Reshaping a nanobody against an IS200-like transposase

A glycine partway along a helix leaves a gap among the side chains of the Transposase IS200-like protein from Cyanophyceae. Our starting nanobody lays a tyrosine and a tryptophan over that spot. All structures and binding effects described here come from computation, and only experiments could confirm them.

Target sequence: MALWRLYYHLIWATKERQPLITCDRETQLYSYIIGKADELGSIIHAIGGVENHIHLVASIPPKLSISDFVQNIKGSSAHYLNHLSSEQDAFGWQRGYGVFSLVFLLLSQYILTFSYQVR

Starting nanobody: QWQLVESGGGLVQAGGSLRLSCTASGFTYPIFYMGWYRQTAGNEREWVAWIIGNGYTDYADSVKGRFTISRDNAKNTVYLQMNSLKPEDTAVYYCAASALTGGGRIVEKYWGQGTPVTVSS

Structure prediction before any mutation:
Amino acid sequence: MALWRLYYHLIWATKERQPLITCDRETQLYSYIIGKADELGSIIHAIGGVENHIHLVASIPPKLSISDFVQNIKGSSAHYLNHLSSEQDAFGWQRGYGVFSLVFLLLSQYILTFSYQVR
Amino acid sequence: QWQLVESGGGLVQAGGSLRLSCTASGFTYPIFYMGWYRQTAGNEREWVAWIIGNGYTDYADSVKGRFTISRDNAKNTVYLQMNSLKPEDTAVYYCAASALTGGGRIVEKYWGQGTPVTVSS
């Protein structure tokens, strides 16, 4: 068992920054992402965004690369949302993502400010 | 105060079945995710299955086709039906639940105390 305390703030946008994360989709998307992260051995500490961006604060085990984690979450969540309803606009993510590392000692303070700032 | 109470564990022969239950109570936030994990001595907890609010489910490859997760929303209870049990399914099974707190953005994860399952050959 490897001991790891790795914390990342991840950010990415919807395809062409279109407002695809509607209120109906938000709950479905967030629930799915948290479940998918669990499958990958990862932990979502915070999740939020607006209609065209998503922010995650996550712990990712060292044996899984950040890019593989993001690719799995983006690909599976887009597929999931598109198969829940054919009557909504097609859902897609923009290529790419932003990532910032966080120190453990500041995580709880960061999460508190994350709650205020991700609106 | 919140509780997650597991039940239904025990001793069963290989090829047999067990049904685990987990009832959530006392939460001040909606539970949008419930899942099952298992752990053998000296190993990390292994994800088994989850179910989210709209009824969507997923399973670890090792249990697909044998285990079924389901939810009774009226009782706030999740079930794990375990069929065709094998000795390698022997573990302590933990219920987990997640809620969004902090204005709907902070993920809080909650664990039950665990229910032991032993599958004998």

The nanobody's CDR1 and CDR2 loops cover the helix around that glycine, G35, while CDR3 runs along the target strand containing H45 and I47. Each candidate is built from the best design so far, called the parent, and compared with it. All changes are in the nanobody.

1. Problem: What happens with Y to R at position 33 in CDR1 and Y to L at position 56 in CDR2? Solution: The candidate comes out far behind in the prediction. In the parent, Y33 covers target G35 and hydrogen bonds to D38, while Y56 lies against target Y32 and Y80. Arginine could in principle pair with D38, but no reliable pose emerges. Losing the aromatic rings may be the cost.

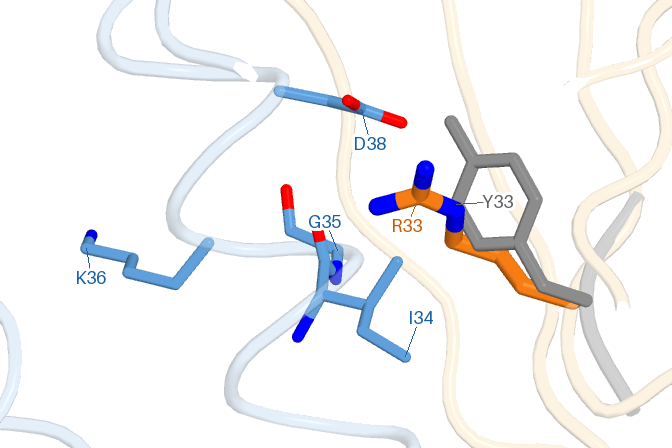
Y to R at position 33, overlaid on the parent's pose near target G35 and D38, with the old side chain gray, the new one orange and target residues blue. The close-ups each come from a single predicted structure, whose polar contacts are dashed; the discussion ignores those that don't recur across predictions.

2. Problem: How does CDR2 respond to I to T at position 52 and N to D at position 54? Solution: The pair is predicted to destabilize the complex severely. The parent's I52 rests on target S31 and Y32, and its N54 hydrogen bonds to target Y80. One change trims hydrophobic surface and the other adds charge, but the candidate's placement is uncertain and neither can be singled out.

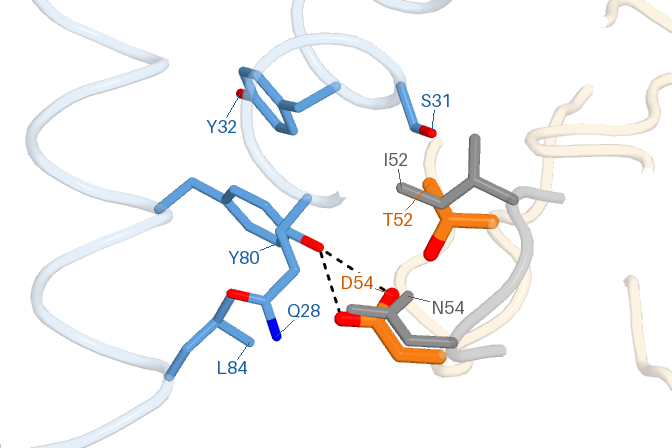
I to T at position 52 and N to D at position 54, with target S31, Y32 and Y80.

3. Problem: What about Y to F at position 56, with V to S at position 107 in CDR3? Solution: The prediction puts this far behind the parent. Phenylalanine keeps the ring that meets target Y32 and Y80 but lacks the hydroxyl. Serine replaces a valine that nestles against target I34, I44 and H45. A small polar group plausibly suits that greasy patch poorly, though there is no trustworthy pose to check.

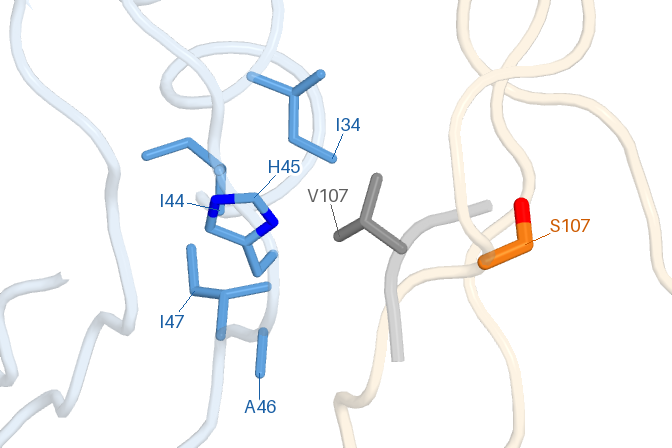
V to S at position 107, beside target I34, I44 and H45.

4. Problem: Where do I to E at position 106 and K to V at position 109 take CDR3? Solution: They leave the candidate far behind in the prediction. In the parent, I106 touches target I111 and K109 forms a salt bridge with target D38. The new arrangement is unresolved, but putting a charge by a hydrophobic residue and removing an ion pair could both hurt.

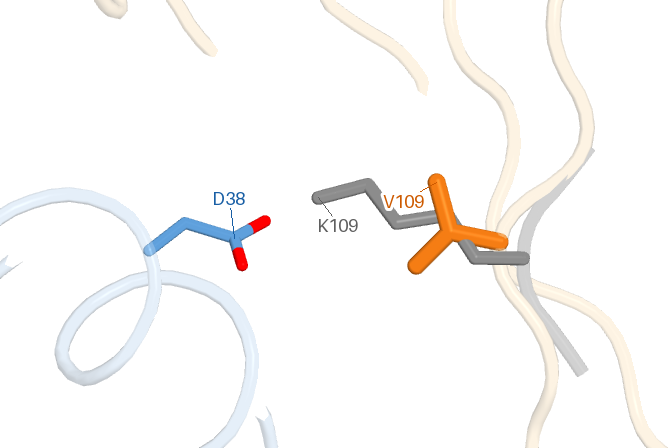
K to V at position 109, overlaid on the parent's pose beside target D38.

5. Problem: What follows from Y to I at position 33 and Y to W at position 56? Solution: A large destabilization is predicted, with no dependable pose. Isoleucine cannot reproduce the tyrosine's hydrogen bond to target D38, and tryptophan needs more room beside target Y32 and Y80. Whether either difference causes the loss remains open.

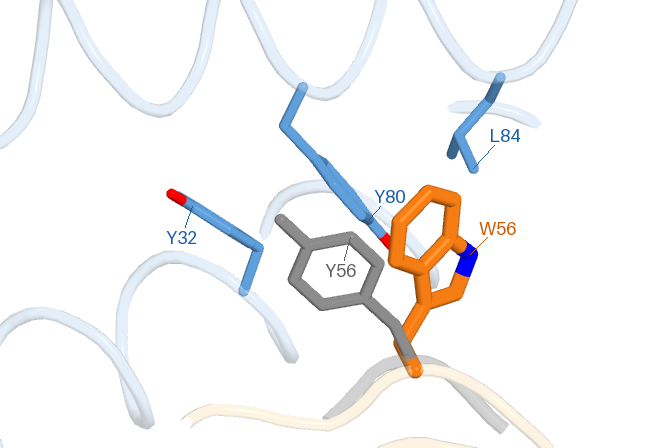
Y to W at position 56, overlaid on the parent's pose near target Y32, Y80 and L84.

6. Problem: How do F to I at position 32 in CDR1 and V to L at position 107 fare? Solution: This candidate comes out ahead in the prediction and becomes the parent. Its I32 keeps the phenylalanine's contact with target I34 but lets go of S31. Its L107 still meets target I34 and I44, and retains the backbone hydrogen bond to H45 while no longer packing against it. Elsewhere, nanobody Y33 reaches target I34, and nanobody R105 is no longer near the like-charged target R119. A better fit around I34 may explain the gain, which belongs to both changes together.

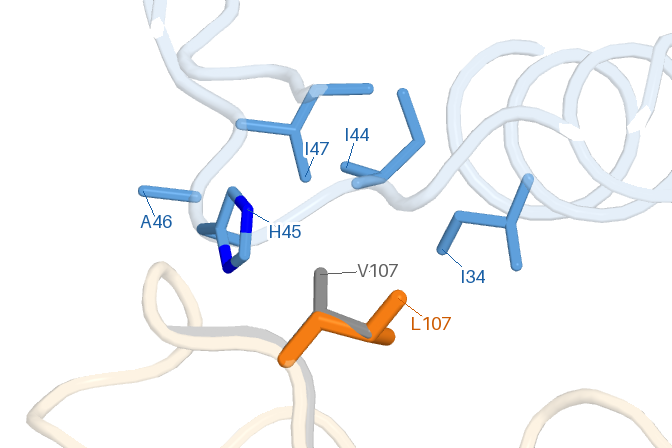
V to L at position 107, beside target I34, I44 and H45.

7. Problem: What if the same sites take I to N at position 32 and L to K at position 107? Solution: These changes are predicted to destabilize the complex greatly. Both parent residues touch target I34. Now the asparagine only grazes target T27 and S31, and the lysine holds no lasting contact. Although nanobody I106 picks up target A46, the patch around I34 appears to prefer hydrophobic partners.

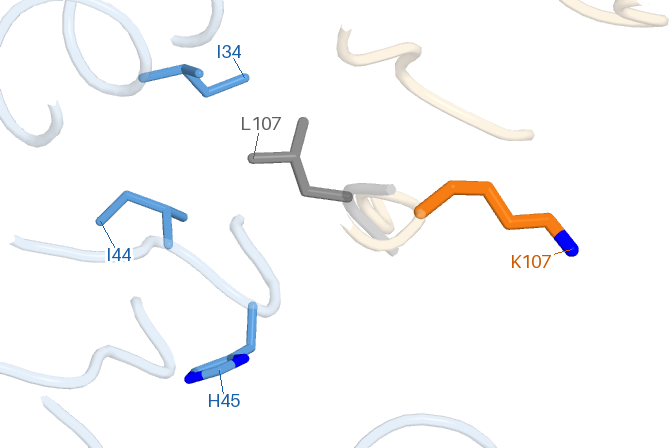
L to K at position 107, with target I34, I44 and H45.

8. Problem: What comes of N to L at position 54, plus L to I at position 100 in CDR3? Solution: The candidate falls far behind in the prediction. Leucine at 54 loses the hydrogen bond to target Y80 and finds no steady replacement, while position 100 only skims the target before and after. The pose shifts, taking nanobody I32 off target I34 and nanobody Y33 off G35. The missing polar contact is a plausible contributor.

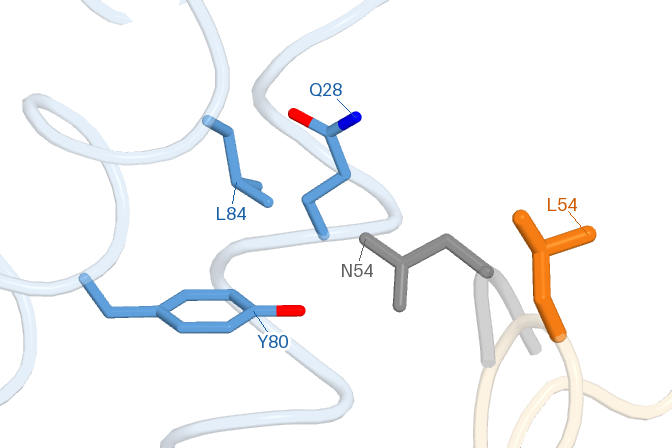
N to L at position 54, with target Q28, Y80 and L84.

9. Problem: What is the effect of W to L at position 50 in CDR2 and S to L at position 98 in CDR3? Solution: The complex is predicted to be much less stable. The parent's W50 spans target Y32, G35 and E39, hydrogen bonding to E39 and the G35 backbone. The candidate sits differently, with L50 on target I11 and H53. Position 98, which only brushed target I34, now meets G49 and H55. Leucine probably cannot replace the broad ring over the glycine, though added bulk at 98 may also matter.

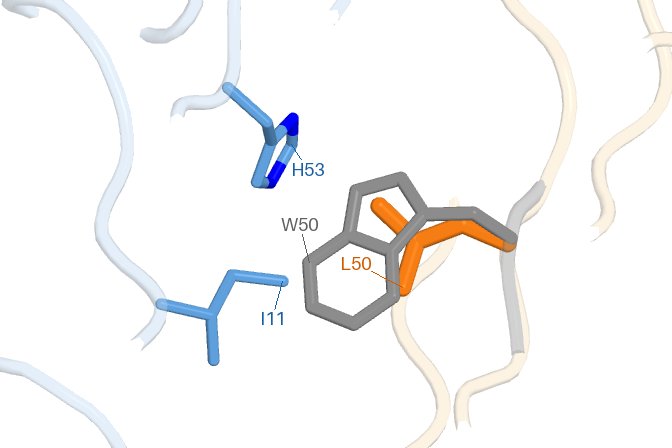
W to L at position 50, with the parent overlaid on the new pose near target I11 and H53.

10. Problem: What happens with Y to L at position 33 and N to D at position 54? Solution: The pair is predicted to stabilize the complex, and both changes carry forward. Leucine keeps the contact with target I34, giving up G35 and D38, hydrogen bond included. Aspartate preserves the hydrogen bond to target Y80, and nanobody I32 now rests on target S31. These contacts do not readily explain the gain. They do show that D54 can be accommodated, which casts suspicion on the threonine in candidate 2.

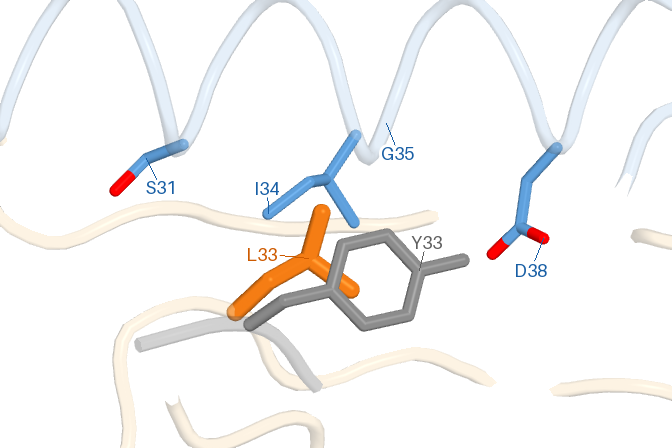
Y to L at position 33, near target I34, G35 and D38.

11. Problem: How does the new parent take Y to F at position 56 and I to P at position 106? Solution: The result lands far behind in the prediction, without a settled pose. Proline replaces the side chain touching target I111 and may distort the backbone between nanobody R105 and L107, which hydrogen bond to the target strand. Phenylalanine at 56 also appears in candidate 3, so the missing hydroxyl could matter too.

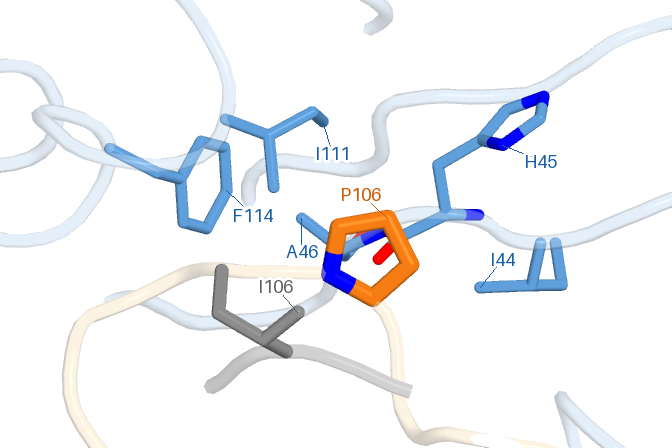
I to P at position 106, overlaid on the parent's pose near target H45, A46 and I111.

12. Problem: What about I to L at position 32 with W to S at position 50? Solution: Strong destabilization is predicted, and the nanobody cannot be placed reliably. The parent's I32 touches target S31 and I34, with a backbone hydrogen bond to S31. Leucine is chemically similar, whereas serine removes the whole ring covering target Y32, G35 and E39, making it the likelier cause.

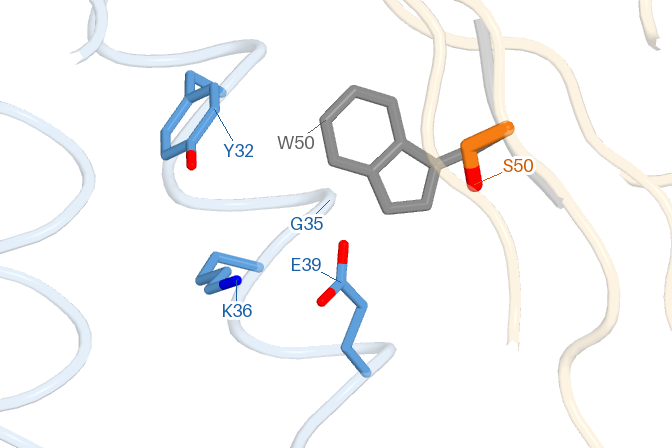
W to S at position 50, overlaid on the parent's pose near target Y32, G35 and E39.

13. Problem: Where do I to T at position 52 and L to V at position 100 lead? Solution: In the prediction, this candidate trails by a wide margin. The parent's I52 reaches target S31, Y32 and Y80, but threonine keeps only S31. Position 100 loses its faint contacts, and nanobody R105 leaves target F114. The lost packing against the target's tyrosines seems the main cost.

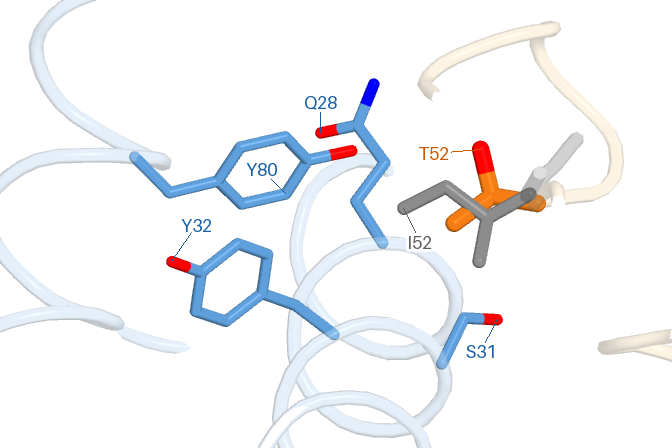
I to T at position 52, with target S31, Y32 and Y80.

14. Problem: What results from I to F at position 32, restoring the original residue, and I to L at position 52? Solution: The candidate comes out far behind in the prediction. Phenylalanine still meets target S31 and I34, and leucine still meets target S31, Y32 and Y80, so the contacts do not explain the drop. Side chain shape may matter at either position.

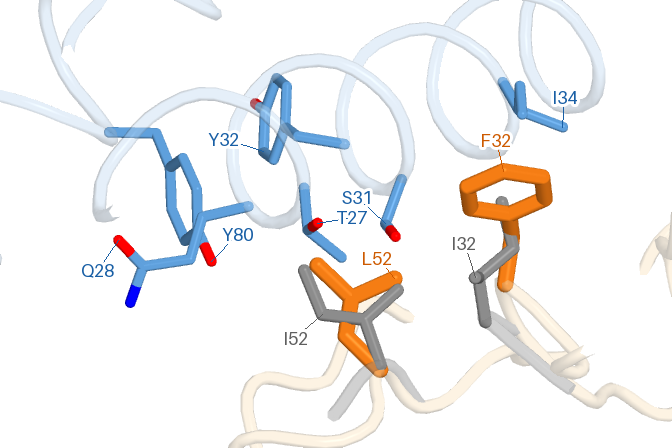
I to F at position 32 and I to L at position 52, with target S31, Y32, I34 and Y80.

15. Problem: How do I to N at position 52 and K to E at position 109 fare? Solution: They are predicted to destabilize the complex sharply, and no clear pose emerges. Asparagine puts a polar amide where isoleucine meets target Y32 and Y80. Glutamate swaps the salt bridge to target D38 for a possible repulsion. Either could account for the loss.

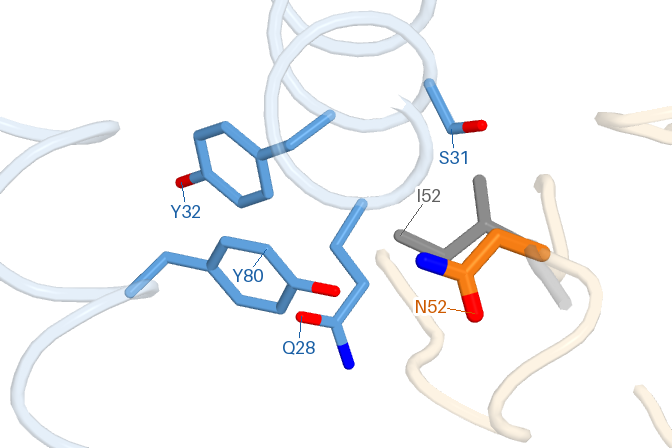
I to N at position 52, overlaid on the parent's pose near target S31, Y32 and Y80.

16. Problem: What does I to T at position 52 do alongside I to R at position 106? Solution: The prediction places this candidate far behind, with its position on the target uncertain. The parent's isoleucines provide hydrophobic contact, I52 with target Y32 and Y80, and I106 with target I111. Polar or charged replacements probably match those surfaces less well.

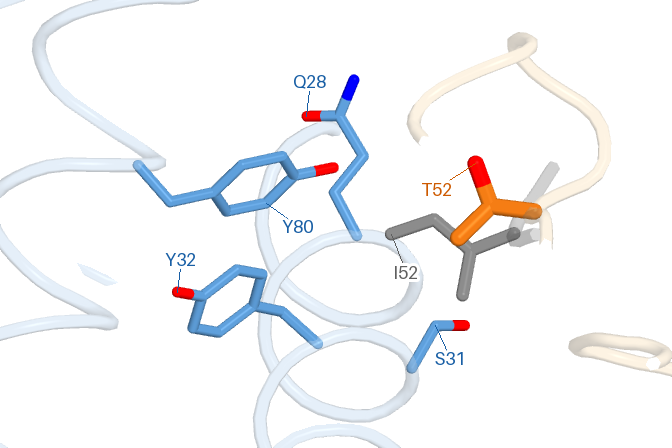
I to T at position 52, overlaid on the parent's pose near target Q28, S31, Y32 and Y80.

The best design is candidate 10, which comes out far ahead of the start in the prediction and has a confidently modelled interface. It carries F to I at position 32, Y to L at position 33, N to D at position 54 and V to L at position 107.

Final nanobody: QWQLVESGGGLVQAGGSLRLSCTASGFTYPIILMGWYRQTAGNEREWVAWIIGDGYTDYADSVKGRFTISRDNAKNTVYLQMNSLKPEDTAVYYCAASALTGGGRILEKYWGQGTPVTVSS

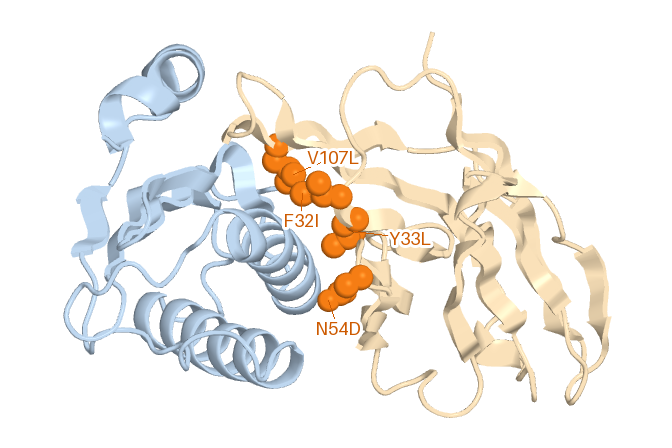
The whole final complex, with the target pale blue, the nanobody pale orange and side chains that differ from the start as orange spheres.

So what does this target want from a binder? The predictions favor aliphatic side chains around target I34, supplied by nanobody I32, L33 and L107. In CDR2, they favor W50 over target G35, I52 and Y56 against target Y32 and Y80, and a small hydrogen bonding partner for Y80 at position 54. In CDR3, they favor backbone pairing from positions 105 and 107 to the target strand, with hydrophobic I106 against target I111. Positively charged K109 joins framework Y37 in engaging target D38.

The predictions disfavor shrinking W50, putting polar or charged residues at 32, 52, 106 or 107, placing proline at 106, and removing the positive charge at 109. Even conservative swaps at 52 and 56 appear only in candidates that fall behind. Because every candidate carries a pair of changes, each of these single-position preferences remains an inference.